Antibody variants against a bacterial zinc-ribbon domain-containing protein

The target is a zinc-ribbon domain-containing protein from bacteria: MRTPAGTECRHYYEDFNRGRQTQECRLIKANTRSLPWTPPLCAKCRVPDVLRANGSPHLRLELTVRKRFGLFTALELTGYCGRHGRPVPDLMRGCEACAAED

The starting antibody Fv, with VH and VL each numbered sequentially, is: VH: QVQLVQSGAEVKKPGSSVKVSCKASGGNFNLYAISWVRQAPGQGLEYLGYITLYYDYVRYNQKFKGRVTITADKSTSTAYMELSSLRSEDTAVYYCARNRTYTVSGLYLAYWGQGTMVTVSS VL: DVVMTQSPLSLPVTLGQPASISCRSSQSVLYSKGLSFLYWFQQRPGQSPRRLIYKASNRASGVPDRFSGSGSGTDFTLKISRVEAEDVGVYYCMQSLQFPYTFGQGTKLEIK

Predicted starting complex, target first:
């Protein structure tokens, strides 16, 4: 769905049917170690760009809302390759083991 | 085996649009990226962009900003490239191509369609 | 954009002689140690391009062993140990490290 920041993101969900006002990021909702998501966070989120540059079906993303210095809200994004069981340190480039296959 | 079969040749007037299809068979269409590349007569190869089929994200070469649209229909295993505001210099053979793997980093165009000649003339 | 420069652009060769084609990138196309995103394609007259070499030095399936690729980072070479009549065509290098992905100008191989 299109986020409040105007970007298309497959992990954004909203439901306003029958008077409900549900907005969520499903990546953050699945992450029990994260602080709560808020709609403005999508403006600085890297997830849509990562998925556009790294199209692997094995990419597993973890998105976390954290406080820095007790005041500033930050997004932390990490990734894991489900096929090779490895962290993906450069999310824009993807899994090195997948890139080495042929 | 993976095969990419493209739509037939087209003759277009300047200012019009063309939409080229690329039907894939053999393999799992939804796991891969489809790339589009063109070649003007007697010239080299030029990369247009790709679509990632798992996420339905597209990326365009900025040289073609606003003129190229890349889409796919997963139910028919078909990718499409549409070029608008055609000019005579868009006369070329247009190819679709696919990776052997599903990452877009390190795309190396392992499988190629037969090409579609698009002629833009008055 | 990463500019890929091939040399020579025209390569007349006698049958049975070796041929060598150079490709230089304006920026490194090294992804990690031992892994460069550099590819070689052959386009025979009237045909679609065909993958010859992937990741700088690996022959694609069905490619004769007289073809070899070498190099890393910015400087790459395609070699044909003994040119045969079927090798006539245009050879392209391509990088896929940095978008937009880019091709060299092509090297036209002809038999003298």
């Amino acid at each position: 769905m299109r986020t409040p920041a105007g970007t298309e993101c497959r992990h954004y969900y909203e439901d306003f049917n029958r008077g409900r006002q549900t907005q969520e990021c499903r990546l953050i909702k699945a992450n029990t170690r994260s602080l709560p998501w808020t709609p403005p966070l999508c403006a600085k989120c890297r997830v849509p760009d990562v998925l556009r540059a790294n199209g692997s079906p094995h990419l597993r993303l973890e998105l976390t809302v954290r406080k820095r210095f007790g005041l500033f809200t930050a997004l932390e994004l990490t990734g894991y390759c489900g096929r090779h069981g490895r962290p993906v340190p450069d999310l824009m480039r993807g899994c090195e083991a997948c890139a080495a296959e042929d | 085996q993976v095969q990419l079969v493209q739509s037939g040749a087209e003759v277009k007037k300047p200012g019009s649009s063309v939409k080229v299809s690329c039907k894939a068979s053999g393999g799992n269409f939804n796991l891969y990226a489809i790339s589009w590349v063109r070649q003007a007569p007697g010239q080299g190869l030029e990369y247009l962009g790709y679509i990632t089929l798992y996420y339905d994200y597209v990326r365009y070469n900025q040289k073609f900003k606003g003129r190229v649209t890349i889409t796919a229909d997963k139910s028919t295993s078909t990718a499409y490239m549409e070029l608008s505001s055609l000019r005579s210099e868009d006369t070329a053979v247009y190819y679709c191509a696919r990776n052997r793997t599903y990452t877009v980093s390190g795309l190396y165009l392992a499988y190629w369609g037969q090409g579609t000649m698009v002629t833009v003339s008055s | 954009d990463v500019v890929m420069t091939q040399s020579p652009l025209s390569l007349p060769v006698t049958l049975g002689q070796p041929a060598s084609i150079s490709c230089r990138s304006s920026q490194s196309v090294l992804y990690s140690k031992g892994l460069s995103f550099l590819y070689w394609f052959q386009q025979r007259p009237g045909q679609s391009p065909r993958r010859l070499i992937y990741k700088a030095s690996n022959r694609a399936s069905g490619v004769p062993d007289r073809f070899s690729g070498s190099g890393s980072g910015t400087d790459f070479t395609l070699k044909i140990s003994r040119v045969e009549a079927e090798d006539v065509g245009v050879y392209y290098c391509m990088q896929s490290l940095q978008f937009p992905y880019t091709f060299g100008q092509g090297t036209k191989l002809e038999i003298k």

All structures and binding effects here are predicted rather than measured, and may be mistaken.

VH Tyr57, in CDR-H2, lies against the target's Leu51 and Arg52 and hydrogen-bonds to its Glu8 backbone. Would Y57V hurt how the starting design sticks? No, it is predicted to help a great deal. Valine gives up the hydrogen bond but still touches both helix residues, while VH Ser105 gains a hydrogen bond to target Asn54. A compact side chain may fit better against this helix. The variant becomes the template, the best design so far, on which further swaps are made.

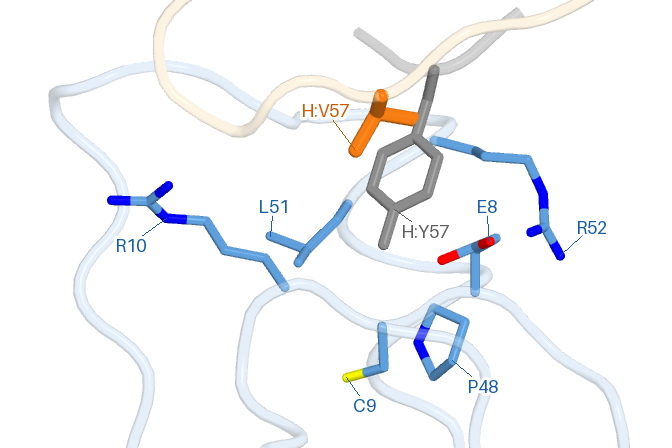
VH Y57V near target Glu8, Leu51 and Arg52, with the old side chain gray, the new one orange and target residues blue. Only one of the repeated predictions is pictured each time, with dashes for its possible hydrogen bonds; the discussion ignores those that don't recur across predictions.

In CDR-H3, VH Arg100 forms a salt bridge with target Asp102, and VH Gly106 has no steady partner. Is it true that R100K with G106R binds less tightly than the template? False; predicted binding is roughly equal, so the template stays. Lysine preserves the salt bridge, and the new arginine only grazes target Ala53, Met92 and Arg93. VH Ser105 loses its hydrogen bonds to the target, which may offset any small gain.

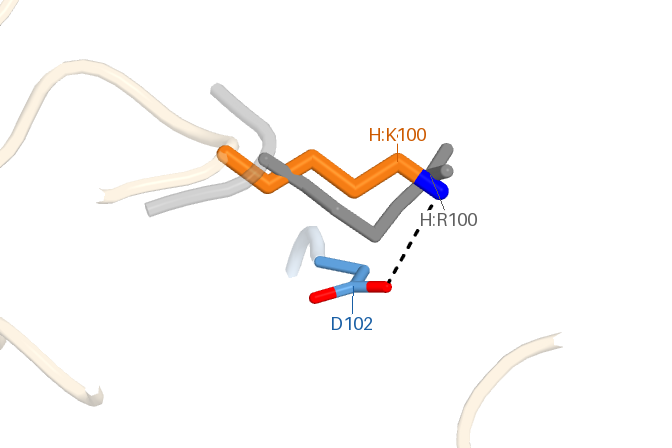
VH R100K beside target Asp102.

VH Tyr54 in CDR-H2 and VH Tyr102 in CDR-H3 both rest on target Pro57. What is expected of Y54F with Y102F? Binding is likely impaired relative to the template. Both rings still meet that proline, VH Phe102 also touches target His58, and the backbone of VH Phe54 hydrogen-bonds to target Arg10. These contacts do not explain the decline.

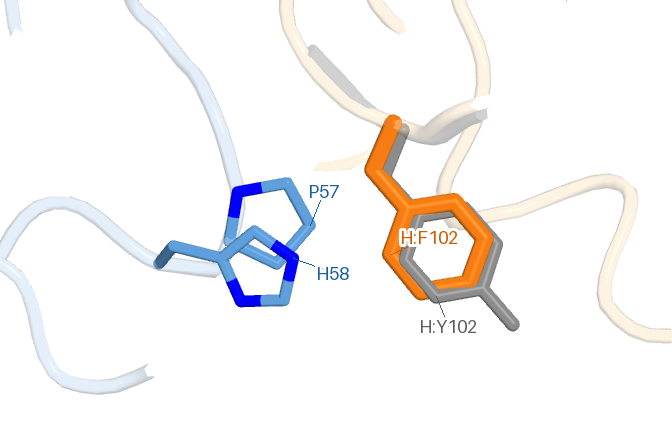
VH Y102F beside target Pro57 and His58.

VH Tyr55 in CDR-H2 touches the target's Arg10, Leu51 and Gly55 and hydrogen-bonds to its Leu59 backbone. VL Leu35 in CDR-L1 covers target Ala99 and Ala100. Where does VH Y55F with VL L35F land relative to the template? Far below it, by prediction. The complex cannot be modelled reliably, so the new contacts are unknown. The missing hydroxyl or the extra bulk against the alanines could be responsible.

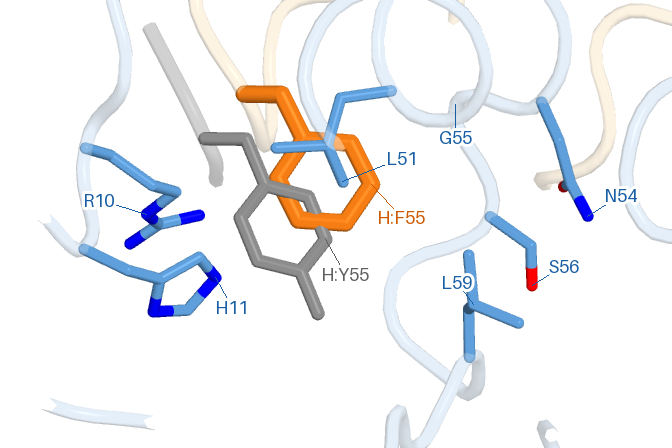
VH Y55F among target Arg10, Leu51, Gly55 and Leu59.

The next variant pairs VH Y55Q, at that same tyrosine, with VL F37G, at a CDR-L1 ring that leans on target Ala99. Is it going to bind worse? Yes, it is expected to be much worse, and no trustworthy bound arrangement emerges. Glutamine can hydrogen-bond but lacks a broad ring, and glycine has no side chain, so lost packing at either site is a plausible cause.

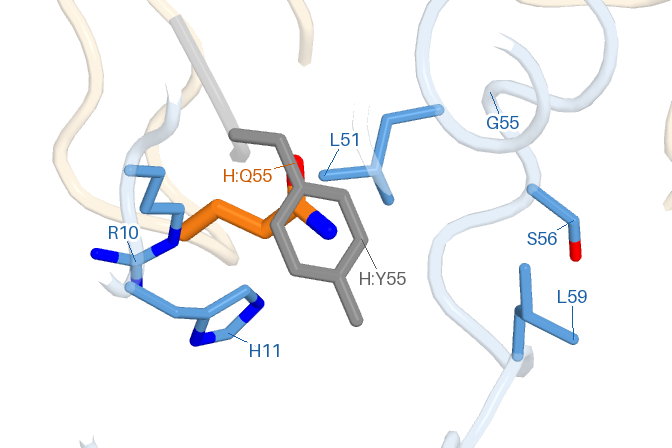
VH Y55Q among target Arg10, Leu51, Gly55 and Leu59.

VH Thr52 in CDR-H2 just brushes target Gly55, and the framework residue VL Tyr54 lies against target Asp102. Would VH T52H with VL Y54H hurt binding? Yes, it is predicted to hurt badly. The antibody's placement becomes uncertain. Histidine may be too large for the space by the target's glycine, or a poor substitute for tyrosine by the aspartate, but the pair leaves this open.

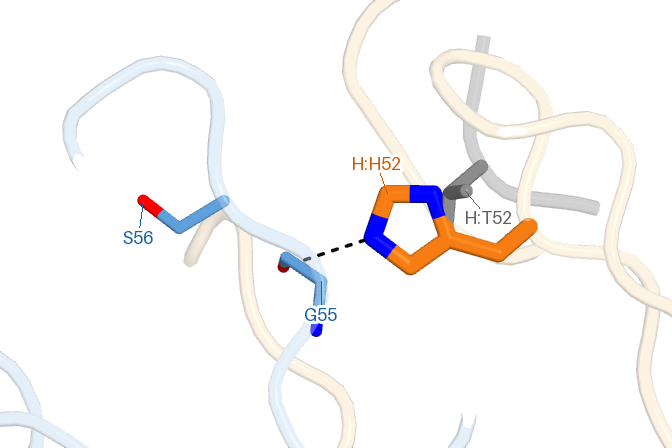
VH T52H near target Gly55 and Ser56.

VH Val58 in CDR-H2 scarcely reaches target Arg52, while VH Val104 in CDR-H3 sits on target Asn54 and Gly55. Is it true that V58A with V104P binds less tightly? False; it is predicted to bind more tightly, and it becomes the template. VH Ala58 remains marginal, and the proline meets target Arg93, Gly94 and Ala99 instead. Elsewhere, VH Thr52 settles onto target Gly55 and VH Arg59 onto target Ala53, though VH Ser105 and VL Tyr31 lose some hydrogen bonding. CDR-H2 may be better seated, but neither swap can be credited alone.

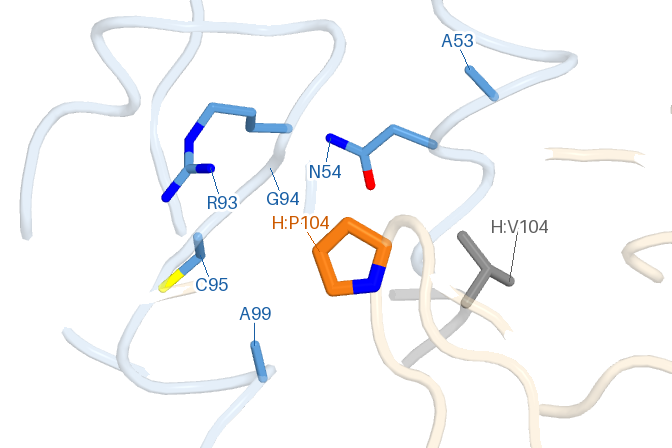
VH V104P near target Asn54, Arg93, Gly94 and Ala99, with the old binder laid onto the new pose.

VH Thr101 in CDR-H3 touches target Asp102 and hydrogen-bonds to its backbone. VL Tyr31 in CDR-L1 hydrogen-bonds to the target's Arg93 and spreads across its Arg93, Glu96 and Ala99. What is expected of VH T101S with VL Y31N? Binding is likely to be severely impaired, and the modelled complex is too uncertain to read. Serine retains a hydroxyl, whereas asparagine cannot cover what a tyrosine does, so the VL swap is the likelier cause, though it is not tested alone.

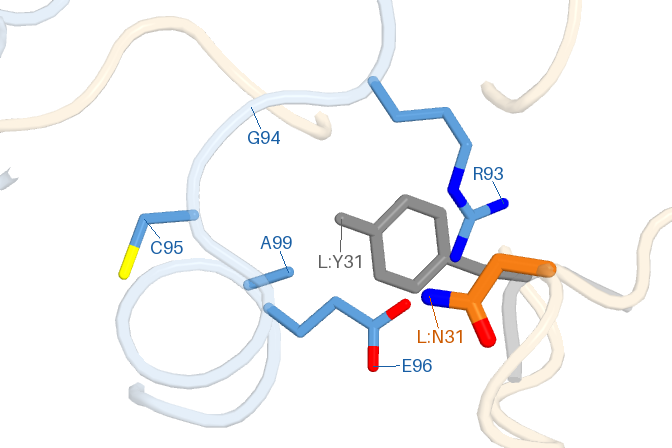
VL Y31N near target Arg93, Glu96 and Ala99, with the variant laid onto the earlier design's pose.

In CDR-H3, VH Pro104 contacts target Arg93, Gly94 and Ala99, and VH Tyr108 only skims target Glu101. Where does P104V with Y108S land? Above the template in the prediction, and it takes over that role. The restored valine meets target Asn54 and Ser56, VH Tyr55 also gains contact with that serine, and VH Ser108 grazes target Asp102. Proline is evidently dispensable. Closer packing on this target loop or the removal of a little-used ring may explain the gain.

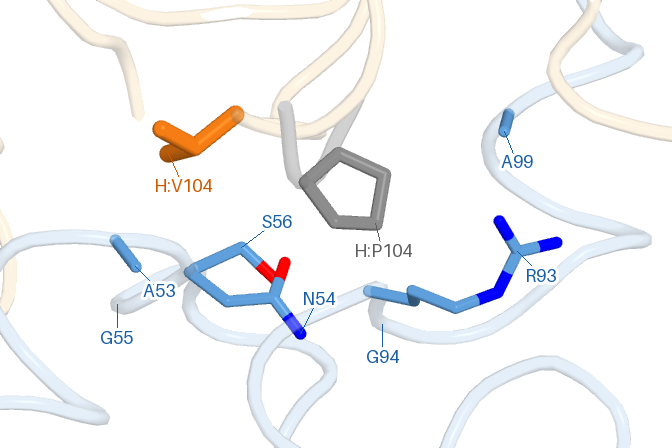
VH P104V near target Asn54, Ser56, Arg93 and Ala99.

VH Arg100 still lies against target Asp102 and forms its salt bridge. Is the R100L variant going to bind worse? Yes, it is predicted to. Leucine reaches the aspartate but cannot pair with its charge, and VH Thr52 and Val104 lose touch with target Gly55 and Ser56, respectively. A purely hydrocarbon side chain is probably a poor neighbor for a carboxylate.

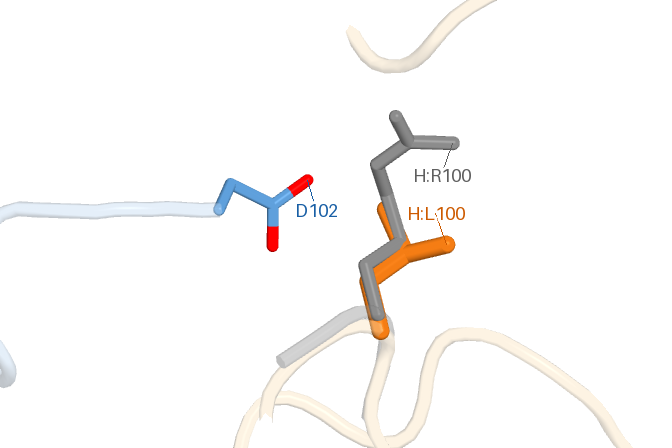
VH R100L beside target Asp102.

Would VH R100H, replacing the same salt-bridging arginine, hurt how the antibody sticks? No, it likely has no real effect, and the template keeps arginine. Histidine touches target Asp102 without a salt bridge. Taken with lysine and leucine, this suggests that polarity matters more here than a formal charge pair.

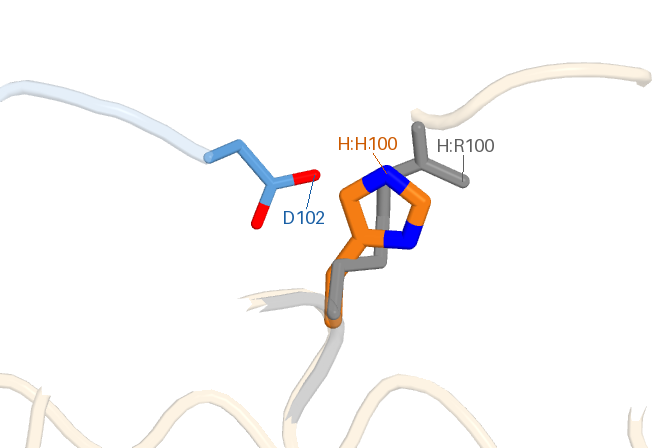
VH R100H beside target Asp102.

VH Arg59 in CDR-H2 lies along the target's helical Arg52 and Ala53. Is it true that R59F binds less tightly than the template? True, and the predicted loss is large. Phenylalanine keeps only target Arg52, while VH Thr52, Val57 and Val104 part from target Gly55, Leu51 and Ser56, respectively. A rigid ring in place of a flexible, charged chain seems to unsettle the surrounding interface.

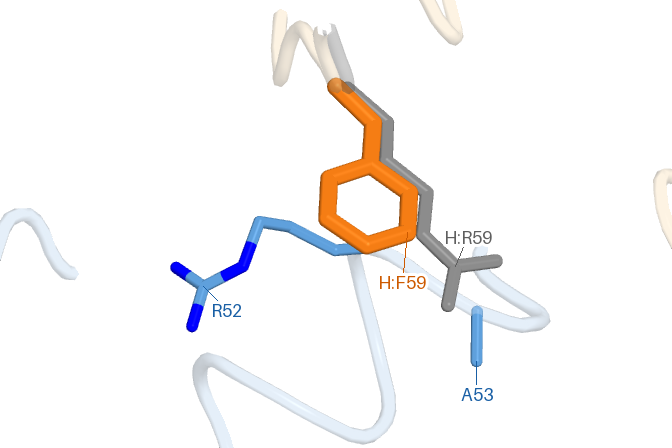
VH R59F beside target Arg52 and Ala53.

In CDR-H3, VH Thr101 touches target Asp102 and VH Thr103 touches target Cys98. What is expected of T101N with T103S? Binding is likely comparable, and the template stands. Asparagine adds hydrogen bonds to the backbone of target Glu101 and Asp102, and serine keeps the cysteine contact, but VH Tyr55 loses target Ser56. The new bonds may do little more than replace those made with water.

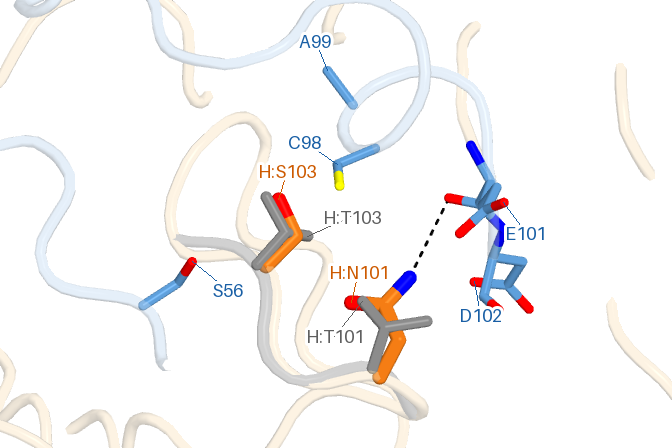
VH T101N and T103S near target Cys98, Glu101 and Asp102.

VH Leu31 in CDR-H1 rests on target Pro57, and VL Phe37 on target Ala99. Where does VH L31I with VL F37Y land? It is computed to fall far below the template. Each new side chain makes only glancing contact with its partner, and VH Thr52 and Tyr55 lose target Gly55 and Ser56, respectively. Both swaps are conservative, so at least one of these nonpolar contacts appears sensitive to exact fit.

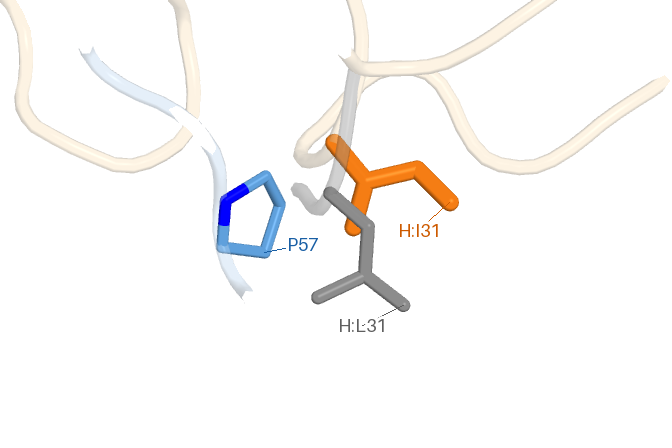
VH L31I beside target Pro57.

VH Tyr50 in CDR-H2 hydrogen-bonds to the backbone of target Arg52, and VL Lys55 in CDR-L2 to that of target Ala99 and Glu101. Is VH Y50L with VL K55V going to bind worse? Yes, far worse by prediction, with no dependable model of the complex. Neither new side chain can hydrogen-bond, which probably leaves target backbone groups without partners, though each swap's share is unknown.

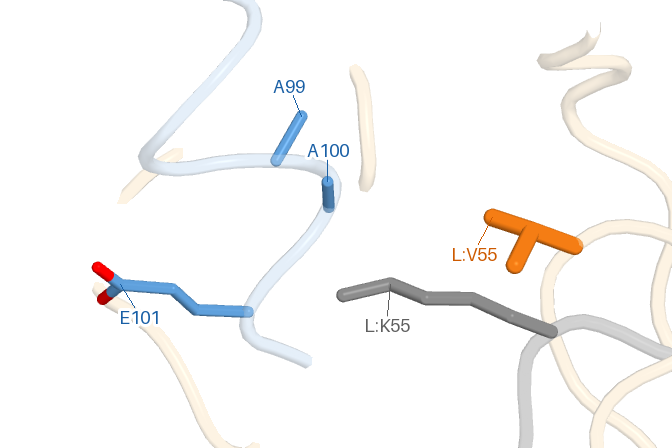
VL K55V near target Ala99, Ala100 and Glu101.

The best design overall carries VH Y57V, V58A and Y108S. It has a confidently modelled interface and is predicted to bind far better than the start: VH: QVQLVQSGAEVKKPGSSVKVSCKASGGNFNLYAISWVRQAPGQGLEYLGYITLYYDVARYNQKFKGRVTITADKSTSTAYMELSSLRSEDTAVYYCARNRTYTVSGLSLAYWGQGTMVTVSS VL: DVVMTQSPLSLPVTLGQPASISCRSSQSVLYSKGLSFLYWFQQRPGQSPRRLIYKASNRASGVPDRFSGSGSGTDFTLKISRVEAEDVGVYYCMQSLQFPYTFGQGTKLEIK

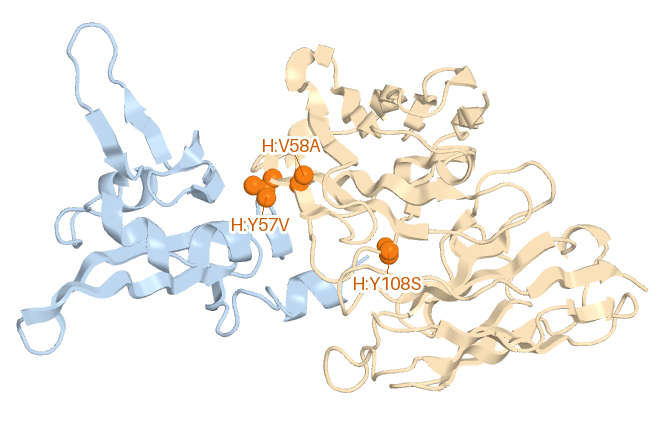
The whole final complex, with the target pale blue, the binder pale orange and side chains that differ from the start as orange spheres.

The predictions favor a binder that holds two stretches of this target. Along the target's Leu51 to Leu59, they favor compact valine over tyrosine at VH 57 and arginine over phenylalanine at VH 59, both shown by single swaps. Paired swaps suggest, less directly, keeping VH Leu31 and the tyrosines at VH 50, 54, 55 and 102, which supply packing or hydrogen bonds to the target's backbone.

Along the target's Arg93 to Asp102, they favor a polar or positive side chain at VH 100 and, again on paired evidence, keeping VL Tyr31, Leu35, Phe37, Tyr54 and Lys55. Small residues suffice at the marginal VH 58 and 108. The changes to avoid are placing a nonpolar side chain at VH 100, adding bulk against the target's Gly55, Ala99 or Ala100, and stripping away well-seated rings or the backbone-binding groups of VH Tyr50 and VL Lys55.